# Substitutions in a nanobody against leucine rich repeat containing 20

Target, leucine rich repeat containing 20: METDGGGRGERRPENKRHHGRGERLAGQGPSTPRDCYRDLSDCGLVSFPDGVFKMIRSCTDNIHKISLANNQIKALSNKFFVTFTQLREVDLQGNVLSTLPEAVGNMEHLVSINLSKNKLTVFPERLTDVSSLQHISVEGNQITELPMEKLSLMPSLRSLDVRCNPLTADAVSFSHHFTLLT

Starting nanobody, numbered sequentially along the chain: QVQLVESGGGLVQPGGSLRLSCAASGFTSSLSAMAWFRQAPGKEREGVSWLNLGDGSTTYVDSVKDRFTISRHNANNTVYLQMNMLKPEDTAIYYCAASRDLLRLLVMSNKNYWGQGTQVTVSS

Folding the sequences together gives this model.
Amino acid sequence: METDGGGRGERRPENKRHHGRGERLAGQGPSTPRDCYRDLSDCGLVSFPDGVFKMIRSCTDNIHKISLANNQIKALSNKFFVTFTQLREVDLQGNVLSTLPEAVGNMEHLVSINLSKNKLTVFPERLTDVSSLQHISVEGNQITELPMEKLSLMPSLRSLDVRCNPLTADAVSFSHHFTLLT
Amino acid sequence: QVQLVESGGGLVQPGGSLRLSCAASGFTSSLSAMAWFRQAPGKEREGVSWLNLGDGSTTYVDSVKDRFTISRHNANNTVYLQMNMLKPEDTAIYYCAASRDLLRLLVMSNKNYWGQGTQVTVSS
Repeated sequence: METDGGGRGERRPENKRHHGRGERLAGQGPSTPRDCYRDLSDCGLVSFPDGVFKMIRSCTDNIHKISLANNQIKALSNKFFVTFTQLREVDLQGNVLSTLPEAVGNMEHLVSINLSKNKLTVFPERLTDVSSLQHISVEGNQITELPMEKLSLMPSLRSLDVRCNPLTADAVSFSHHFTLLT
Repeated sequence: QVQLVESGGGLVQPGGSLRLSCAASGFTSSLSAMAWFRQAPGKEREGVSWLNLGDGSTTYVDSVKDRFTISRHNANNTVYLQMNMLKPEDTAIYYCAASRDLLRLLVMSNKNYWGQGTQVTVSS
């Protein structure tokens, strides 16, 4: 049973769809930075419930950034990524994820994904199919090997943070065009 | 902080009607959504209806669609749940909830504001 959770005036407006300043867009809109960004961090979640998707279908095209940081999520379903097709940034740090669903590889707009401090033992290789992806963090997981050949072919990748993983000695010896944090 | 106080519960016969009220006070300008949830004896708390305070749109769980109506009073930060054609299975404690993000209400975040609940009993 959920407790009387808190919320407060915390705002969430880092993602600016050309709004500029802190207030509202004209029109009426759900065009504010708040509408583009959904902050679900530190919310006590153990899963993202499947029932939510049909209730939000009318507003999913506005959501470009979701934080689920610092929850206790064990897995995300394919439905999460199929539903939020316009995501550019997703923050999943500080959960207990051991995998990502295959649908993550079909994201067409995803630029940044943070998987720091999870329970990954294998790098989520479908991320290498995401041509828009520029920033990946898997810092603080249990990954021993990296698909460096596939990672080196990603056209937009700029940075990969693999610090604090039990990587084998030759896991990062492959030539690459992006910043690799080790 | 935001405080929520429900009222309007009671005992009603099947087919009857009740109107629940939820008065919000405190720092309410940050709220983006309010909702009604219910918890029947021995069951988990479940959503009933949601109201987007920004655009006024409403959503209902299928079991109450066309029988329940969520609405708001613009002058006093009060949200209502009009319950018509009540059935014994509607018997529950009804809770008002509010959040700064509709998605937080939908996922039942522990950061939502909750009232203490009001009992609705539908018995023959």

None of these binders was made or assayed; all structures and outcomes are computed predictions.

## p.Asn110Gln and p.Lys111Tyr

The variant combining p.Asn110Gln and p.Lys111Tyr in the binder's CDR3 loop was predicted to bind much more weakly than the starting design. Asn110 had rested against target Cys43, sharing a backbone hydrogen bond with it. Lys111 had hydrogen-bonded to the backbone of target Ser41 and touched target Asp42 and Cys43. The variant could not be placed reliably, perhaps because bulkier side chains disturbed this arrangement. The starting design remained the current lead.

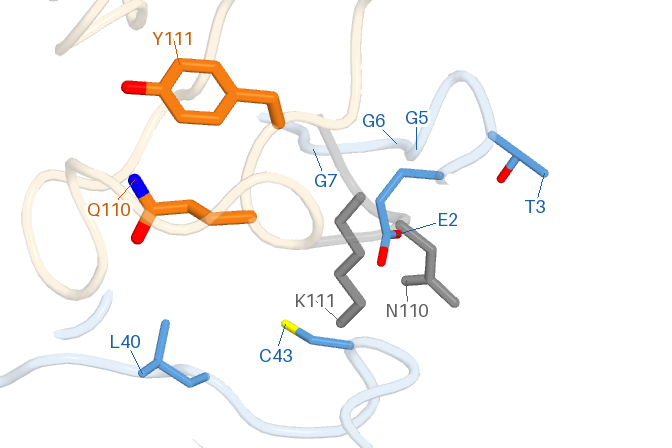
Substitutions p.Asn110Gln and p.Lys111Tyr on the earlier pose near target Leu40 and Cys43, with old side chains gray, new ones orange and target residues blue. These views use one predicted model apiece and draw its polar contacts as dashes; a bond that most other predictions lack is treated as absent in the text.

## p.Arg100Pro

With p.Arg100Pro in CDR3, predicted binding was essentially unchanged, and the substitution was not kept. The pose moved, but neither arginine nor proline touched the target consistently, which may explain why losing the charge and stiffening the backbone mattered little.

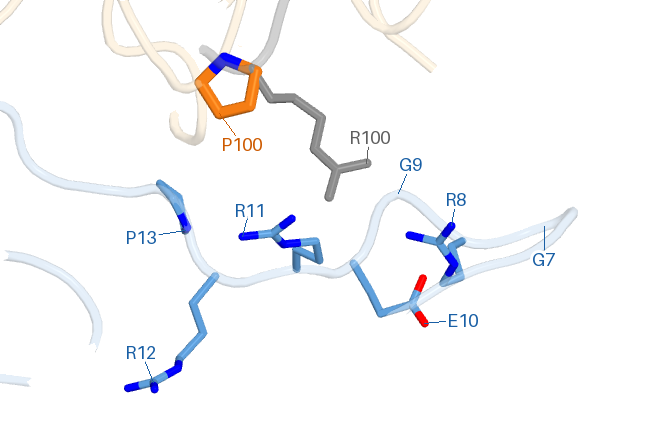
Substitution p.Arg100Pro with target residues Gly7 through Pro13.

## p.Met108Leu and p.Lys111Thr

Carrying p.Met108Leu and p.Lys111Thr in CDR3, the nanobody was predicted to bind more weakly. Met108 had made no lasting contact, whereas Lys111 had reached target Ser41, Asp42 and Cys43. Threonine may be too short to do the same, but the pose was uncertain and neither substitution was tried alone.

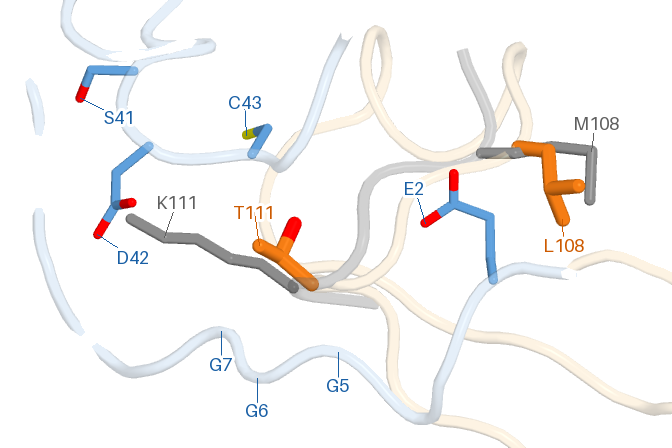
Substitutions p.Met108Leu and p.Lys111Thr on the earlier pose, near target Ser41, Asp42 and Cys43.

## p.Asp101Trp and p.Lys111Ser

Much weaker binding was predicted for the CDR3 pair p.Asp101Trp and p.Lys111Ser. Asp101 had formed a salt bridge with target Arg38, which uncharged tryptophan cannot reproduce, and serine lacks the reach of Lys111 toward target Ser41. Either loss could have contributed, and no dependable pose emerged.

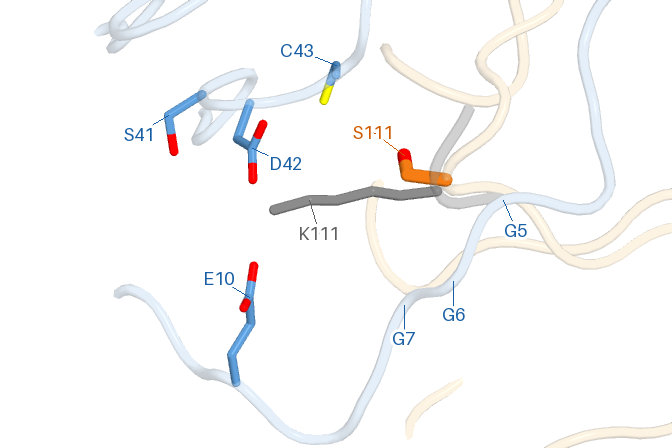
Substitution p.Lys111Ser on the earlier pose, near target Ser41, Asp42 and Cys43.

## p.Leu106Thr

The single CDR3 substitution p.Leu106Thr gave a variant predicted to bind much more weakly. Leu106 had nestled against Val52, Met55 and Ile56, a hydrophobic patch on a target helix. Threonine's polar hydroxyl, or its branching next to the backbone, may have suited this site poorly, although there was no reliable pose to confirm it.

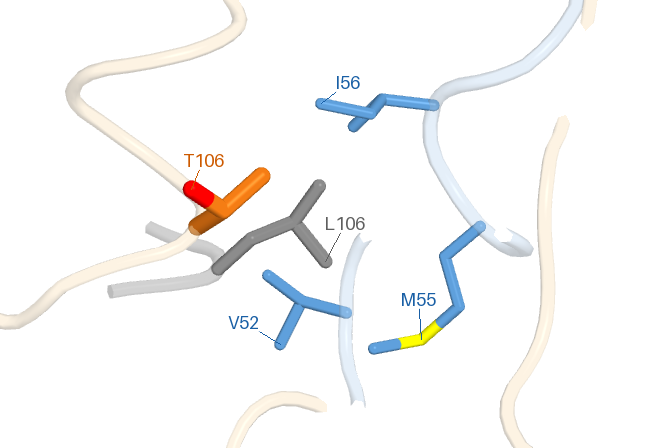
Substitution p.Leu106Thr beside target Val52, Met55 and Ile56.

## p.Ser30Asn and p.Asn110Gly

Pairing p.Ser30Asn in CDR1 with p.Asn110Gly in CDR3 weakened predicted binding. Ser30 had no stable target partner, while Asn110 had held target Cys43. Glycine can still form backbone hydrogen bonds, but it offers no side chain for packing and might have loosened the loop. The variant's placement was uncertain.

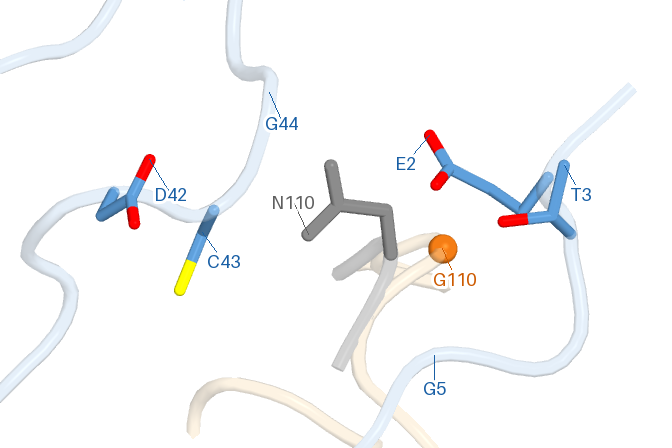
Substitution p.Asn110Gly on the earlier pose, near target Asp42, Cys43 and Gly44.

## p.Leu103Lys and p.Leu106Phe

A variant with p.Leu103Lys and p.Leu106Phe in CDR3 was predicted to bind far more weakly. Leu103 had lain against target Arg38, Leu40 and Phe48, so lysine would bring a positive charge to a largely hydrophobic site beside an arginine. Phenylalanine might also have crowded the target helix. No convincing pose was found.

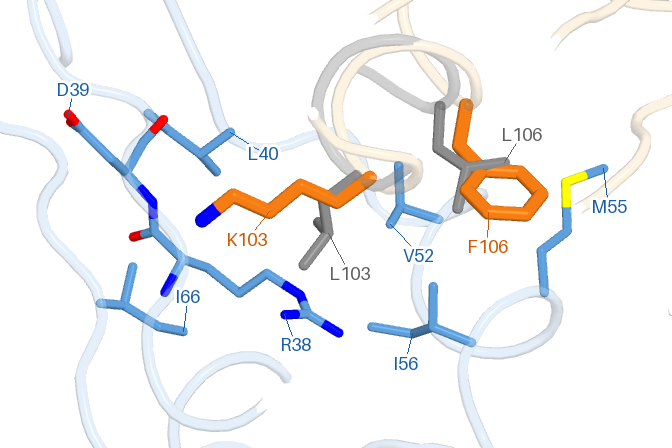
Substitutions p.Leu103Lys and p.Leu106Phe on the earlier pose, near target Arg38, Leu40, Val52, Met55 and Ile56.

## p.Leu103Lys and p.Tyr113Asp

When p.Leu103Lys came with p.Tyr113Asp, also in CDR3, predicted binding was again much weaker, and the pose was unresolved. Tyr113 had not engaged the target steadily. The shared lysine suggested that charge at binder position 103 was unwelcome, though neither variant isolated it. The starting design was still the current lead.

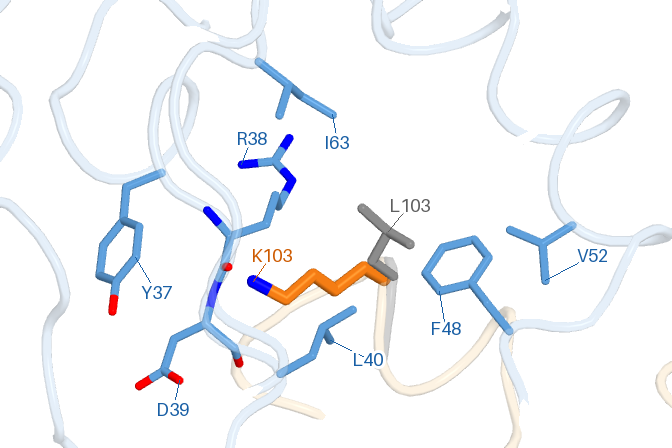
Substitution p.Leu103Lys on the earlier pose, near target Arg38, Leu40 and Phe48.

## p.Leu106Ala

The p.Leu106Ala variant was predicted to bind more tightly and became the current lead. Alanine kept leucine's contact with target Val52 but gave up target Met55 and Ile56. The nanobody repositioned, and its Val107 gained packing against target Leu40. A small nonpolar side chain may have let the loop settle better, without threonine's hydroxyl or branching.

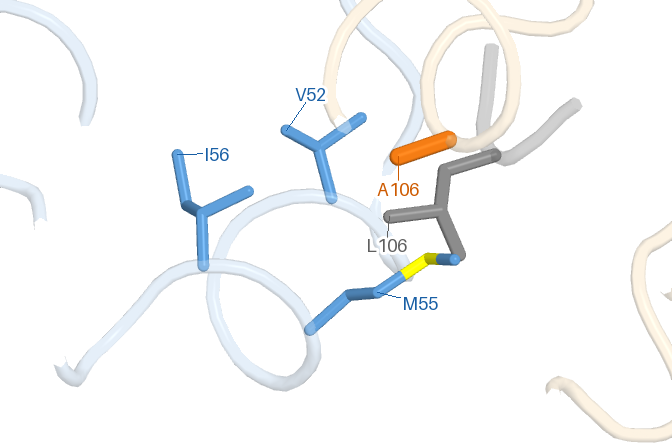
Substitution p.Leu106Ala beside target Val52, Met55 and Ile56.

## p.Ser30Leu and p.Leu105Ala

Adding p.Ser30Leu in CDR1 and p.Leu105Ala in CDR3 led to weaker predicted binding, so both were dropped. Neither position touched the target consistently, before or after. However, the pose changed and binder Val107 lost its contact with target Leu40, suggesting an indirect effect on how the loop sat.

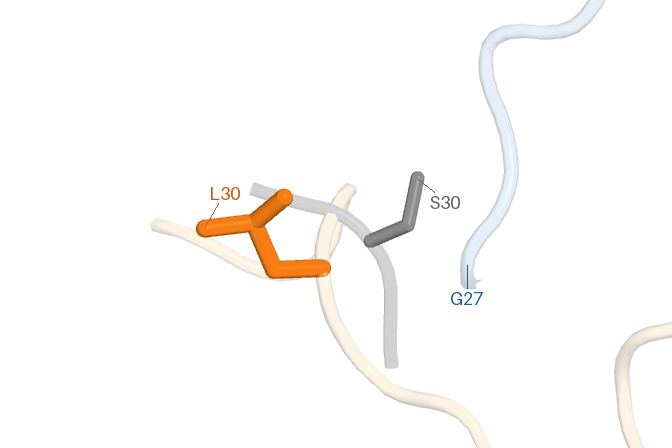
Substitution p.Ser30Leu near target Gly27, with the old binder laid onto the new pose.

## p.Leu103Val and p.Met108Gly

With p.Leu103Val and p.Met108Gly, the nanobody was predicted to bind more tightly, and both were carried forward. In the preceding lead, Leu103 had touched target Arg38, Leu40 and Ile56; valine, smaller but still hydrophobic, preserved those contacts. Met108 had by then rested on target Pro49, whereas glycine only grazed target Leu45. As the pose adjusted, binder Leu102 gained target Ile56 and binder Val107 lost target Leu40. Less bulk may have improved the fit, but neither substitution could be credited separately.

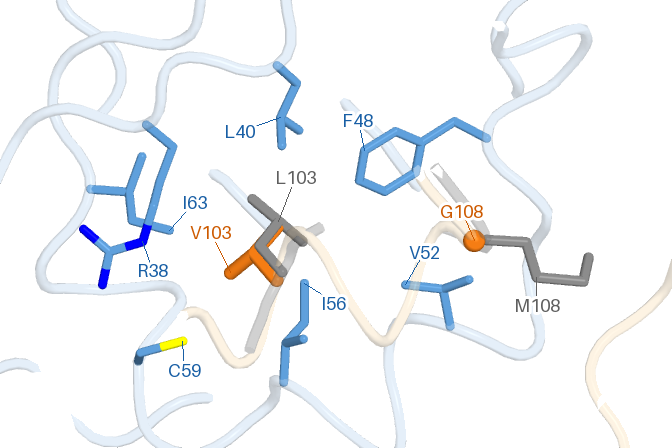
Substitutions p.Leu103Val and p.Met108Gly with target Arg38, Leu40, Phe48 and Ile56.

## p.Trp50Ser and p.Arg100Pro

Tighter binding was predicted for p.Trp50Ser in CDR2 together with p.Arg100Pro, making this variant the current lead. Trp50 had leaned on target Met55, which serine scarcely reached, and binder position 100 still had no steady partner. The nanobody shifted, restoring the contact between its Val107 and target Leu40. Removing the large ring may have allowed that movement, although proline, neutral in the starting design, could have mattered in this background.

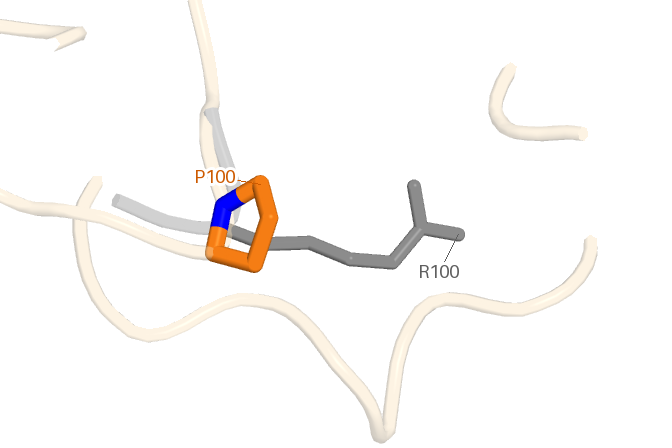
Substitution p.Arg100Pro, with no target residue close enough to draw.

## p.Arg104Ile

After p.Arg104Ile in CDR3, the nanobody was predicted to bind much more weakly, and the current lead stood. In the starting design, Arg104 had formed a salt bridge with target Glu10 and a hydrogen bond to the backbone of target Asp39, but by now it only brushed target Leu40. So slight a contact did not explain the loss. Branched, hydrophobic isoleucine may have distorted the loop, though the variant had no trustworthy pose.

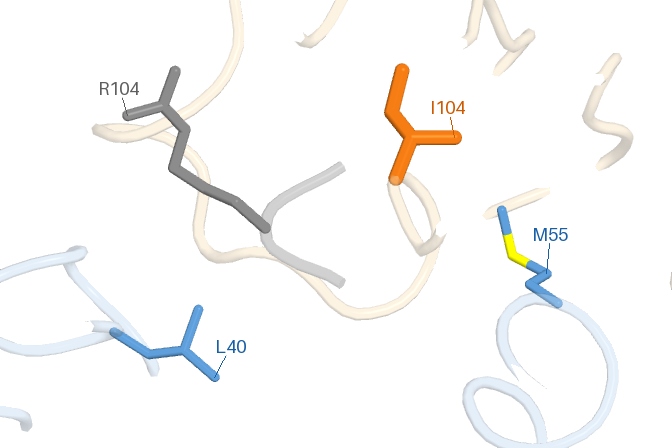
Substitution p.Arg104Ile on the earlier pose, near target Leu40 and Met55.

## p.Leu102Pro and p.Ala106Gly

The CDR3 substitutions p.Leu102Pro and p.Ala106Gly greatly weakened predicted binding and were discarded. In the current lead, Leu102 had touched target Ile56, and Ala106 had come to rest on target Met55. Proline restricts the backbone, while glycine frees it and removes alanine's methyl group. Either could have spoiled packing against the helix, and the variant could not be positioned with confidence.

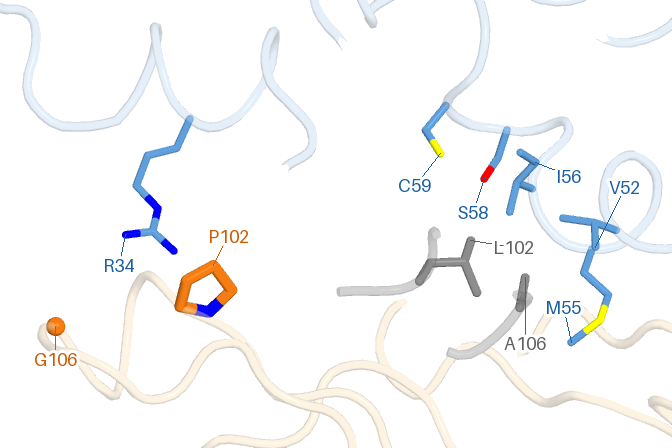
Substitutions p.Leu102Pro and p.Ala106Gly on the earlier pose, near target Val52, Met55 and Ile56.

## p.Leu31Ile and p.Ala33Glu

In CDR1, p.Leu31Ile and p.Ala33Glu produced a variant predicted to bind more tightly, which became the current lead. The pose moved, but neither position contacted the target steadily in either design, so the contacts left the gain unexplained.

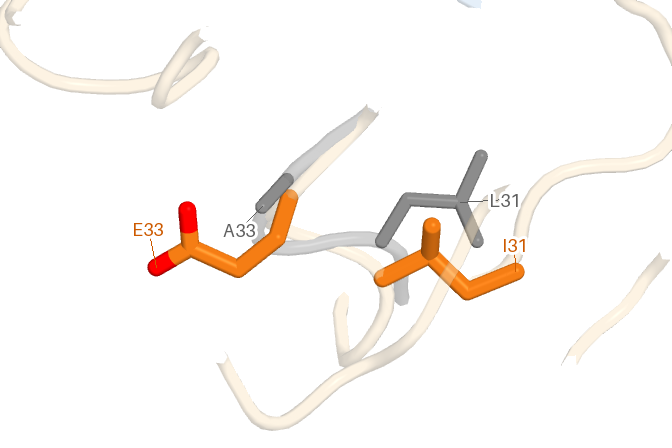
Substitutions p.Leu31Ile and p.Ala33Glu, with the old binder laid onto the new pose and no target residue near enough to draw.

## p.Arg104Gln

The p.Arg104Gln variant was predicted to bind more weakly and was not kept. Where arginine had only skimmed target Leu40, glutamine packed against target Leu40 and Cys43 and hydrogen-bonded to the backbone of target Asp39. In the altered pose, binder Phe37, Val103 and Lys111 gained contacts with target Met55, Phe48 and Cys43, respectively. However, binder Thr59 left target Met55, and binder Asp62 lost its salt bridge with target Lys54. Those losses may have outweighed the gains.

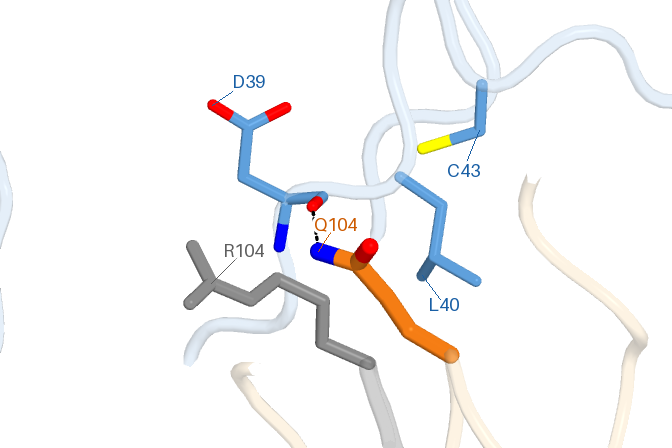
Substitution p.Arg104Gln beside target Asp39, Leu40 and Cys43.

## The final design and what the predictions favored

The best design carried p.Leu31Ile, p.Ala33Glu, p.Trp50Ser, p.Arg100Pro, p.Leu103Val, p.Leu106Ala and p.Met108Gly. It was predicted to bind much more tightly than the starting nanobody, with a confidently modelled interface.

Final sequence: QVQLVESGGGLVQPGGSLRLSCAASGFTSSISEMAWFRQAPGKEREGVSSLNLGDGSTTYVDSVKDRFTISRHNANNTVYLQMNMLKPEDTAIYYCAASPDLVRLAVGSNKNYWGQGTQVTVSS

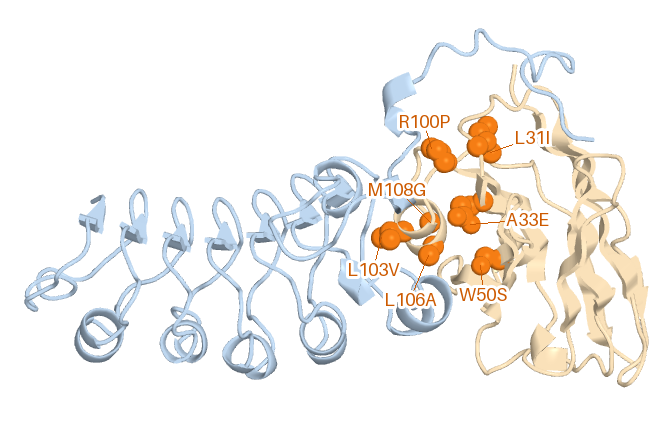
The final complex, with the target pale blue, the binder pale orange and side chains that differ from the start as orange spheres.

The predictions favored a compact hydrophobic center in the binder's CDR3. Leu102 met target Ile56, Val103 met target Arg38, Leu40 and Ile56, and Ala106 met target Met55. Binder Val107 lay against target Leu40, Leu45, Phe48 and Val52.

Polar binder residues surrounded this center. Acidic Asp101 and framework Asp62 paired with target Arg38 and Lys54, respectively. Binder Ser109 and Asn110 held target Cys43, and the long Lys111 bonded to the backbone of target Ser41. Binder Glu44 and Thr59 added packing against target Val46 and Met55, respectively.

For this target, the predictions favored alanine over leucine or threonine at binder position 106, and arginine over isoleucine or glutamine at 104 despite its sparse contact. Less certainly, because these substitutions came in pairs, they argued against lysine at 103, proline at 102, phenylalanine or glycine at 106, and replacing the binder's Asp101, Asn110 or Lys111.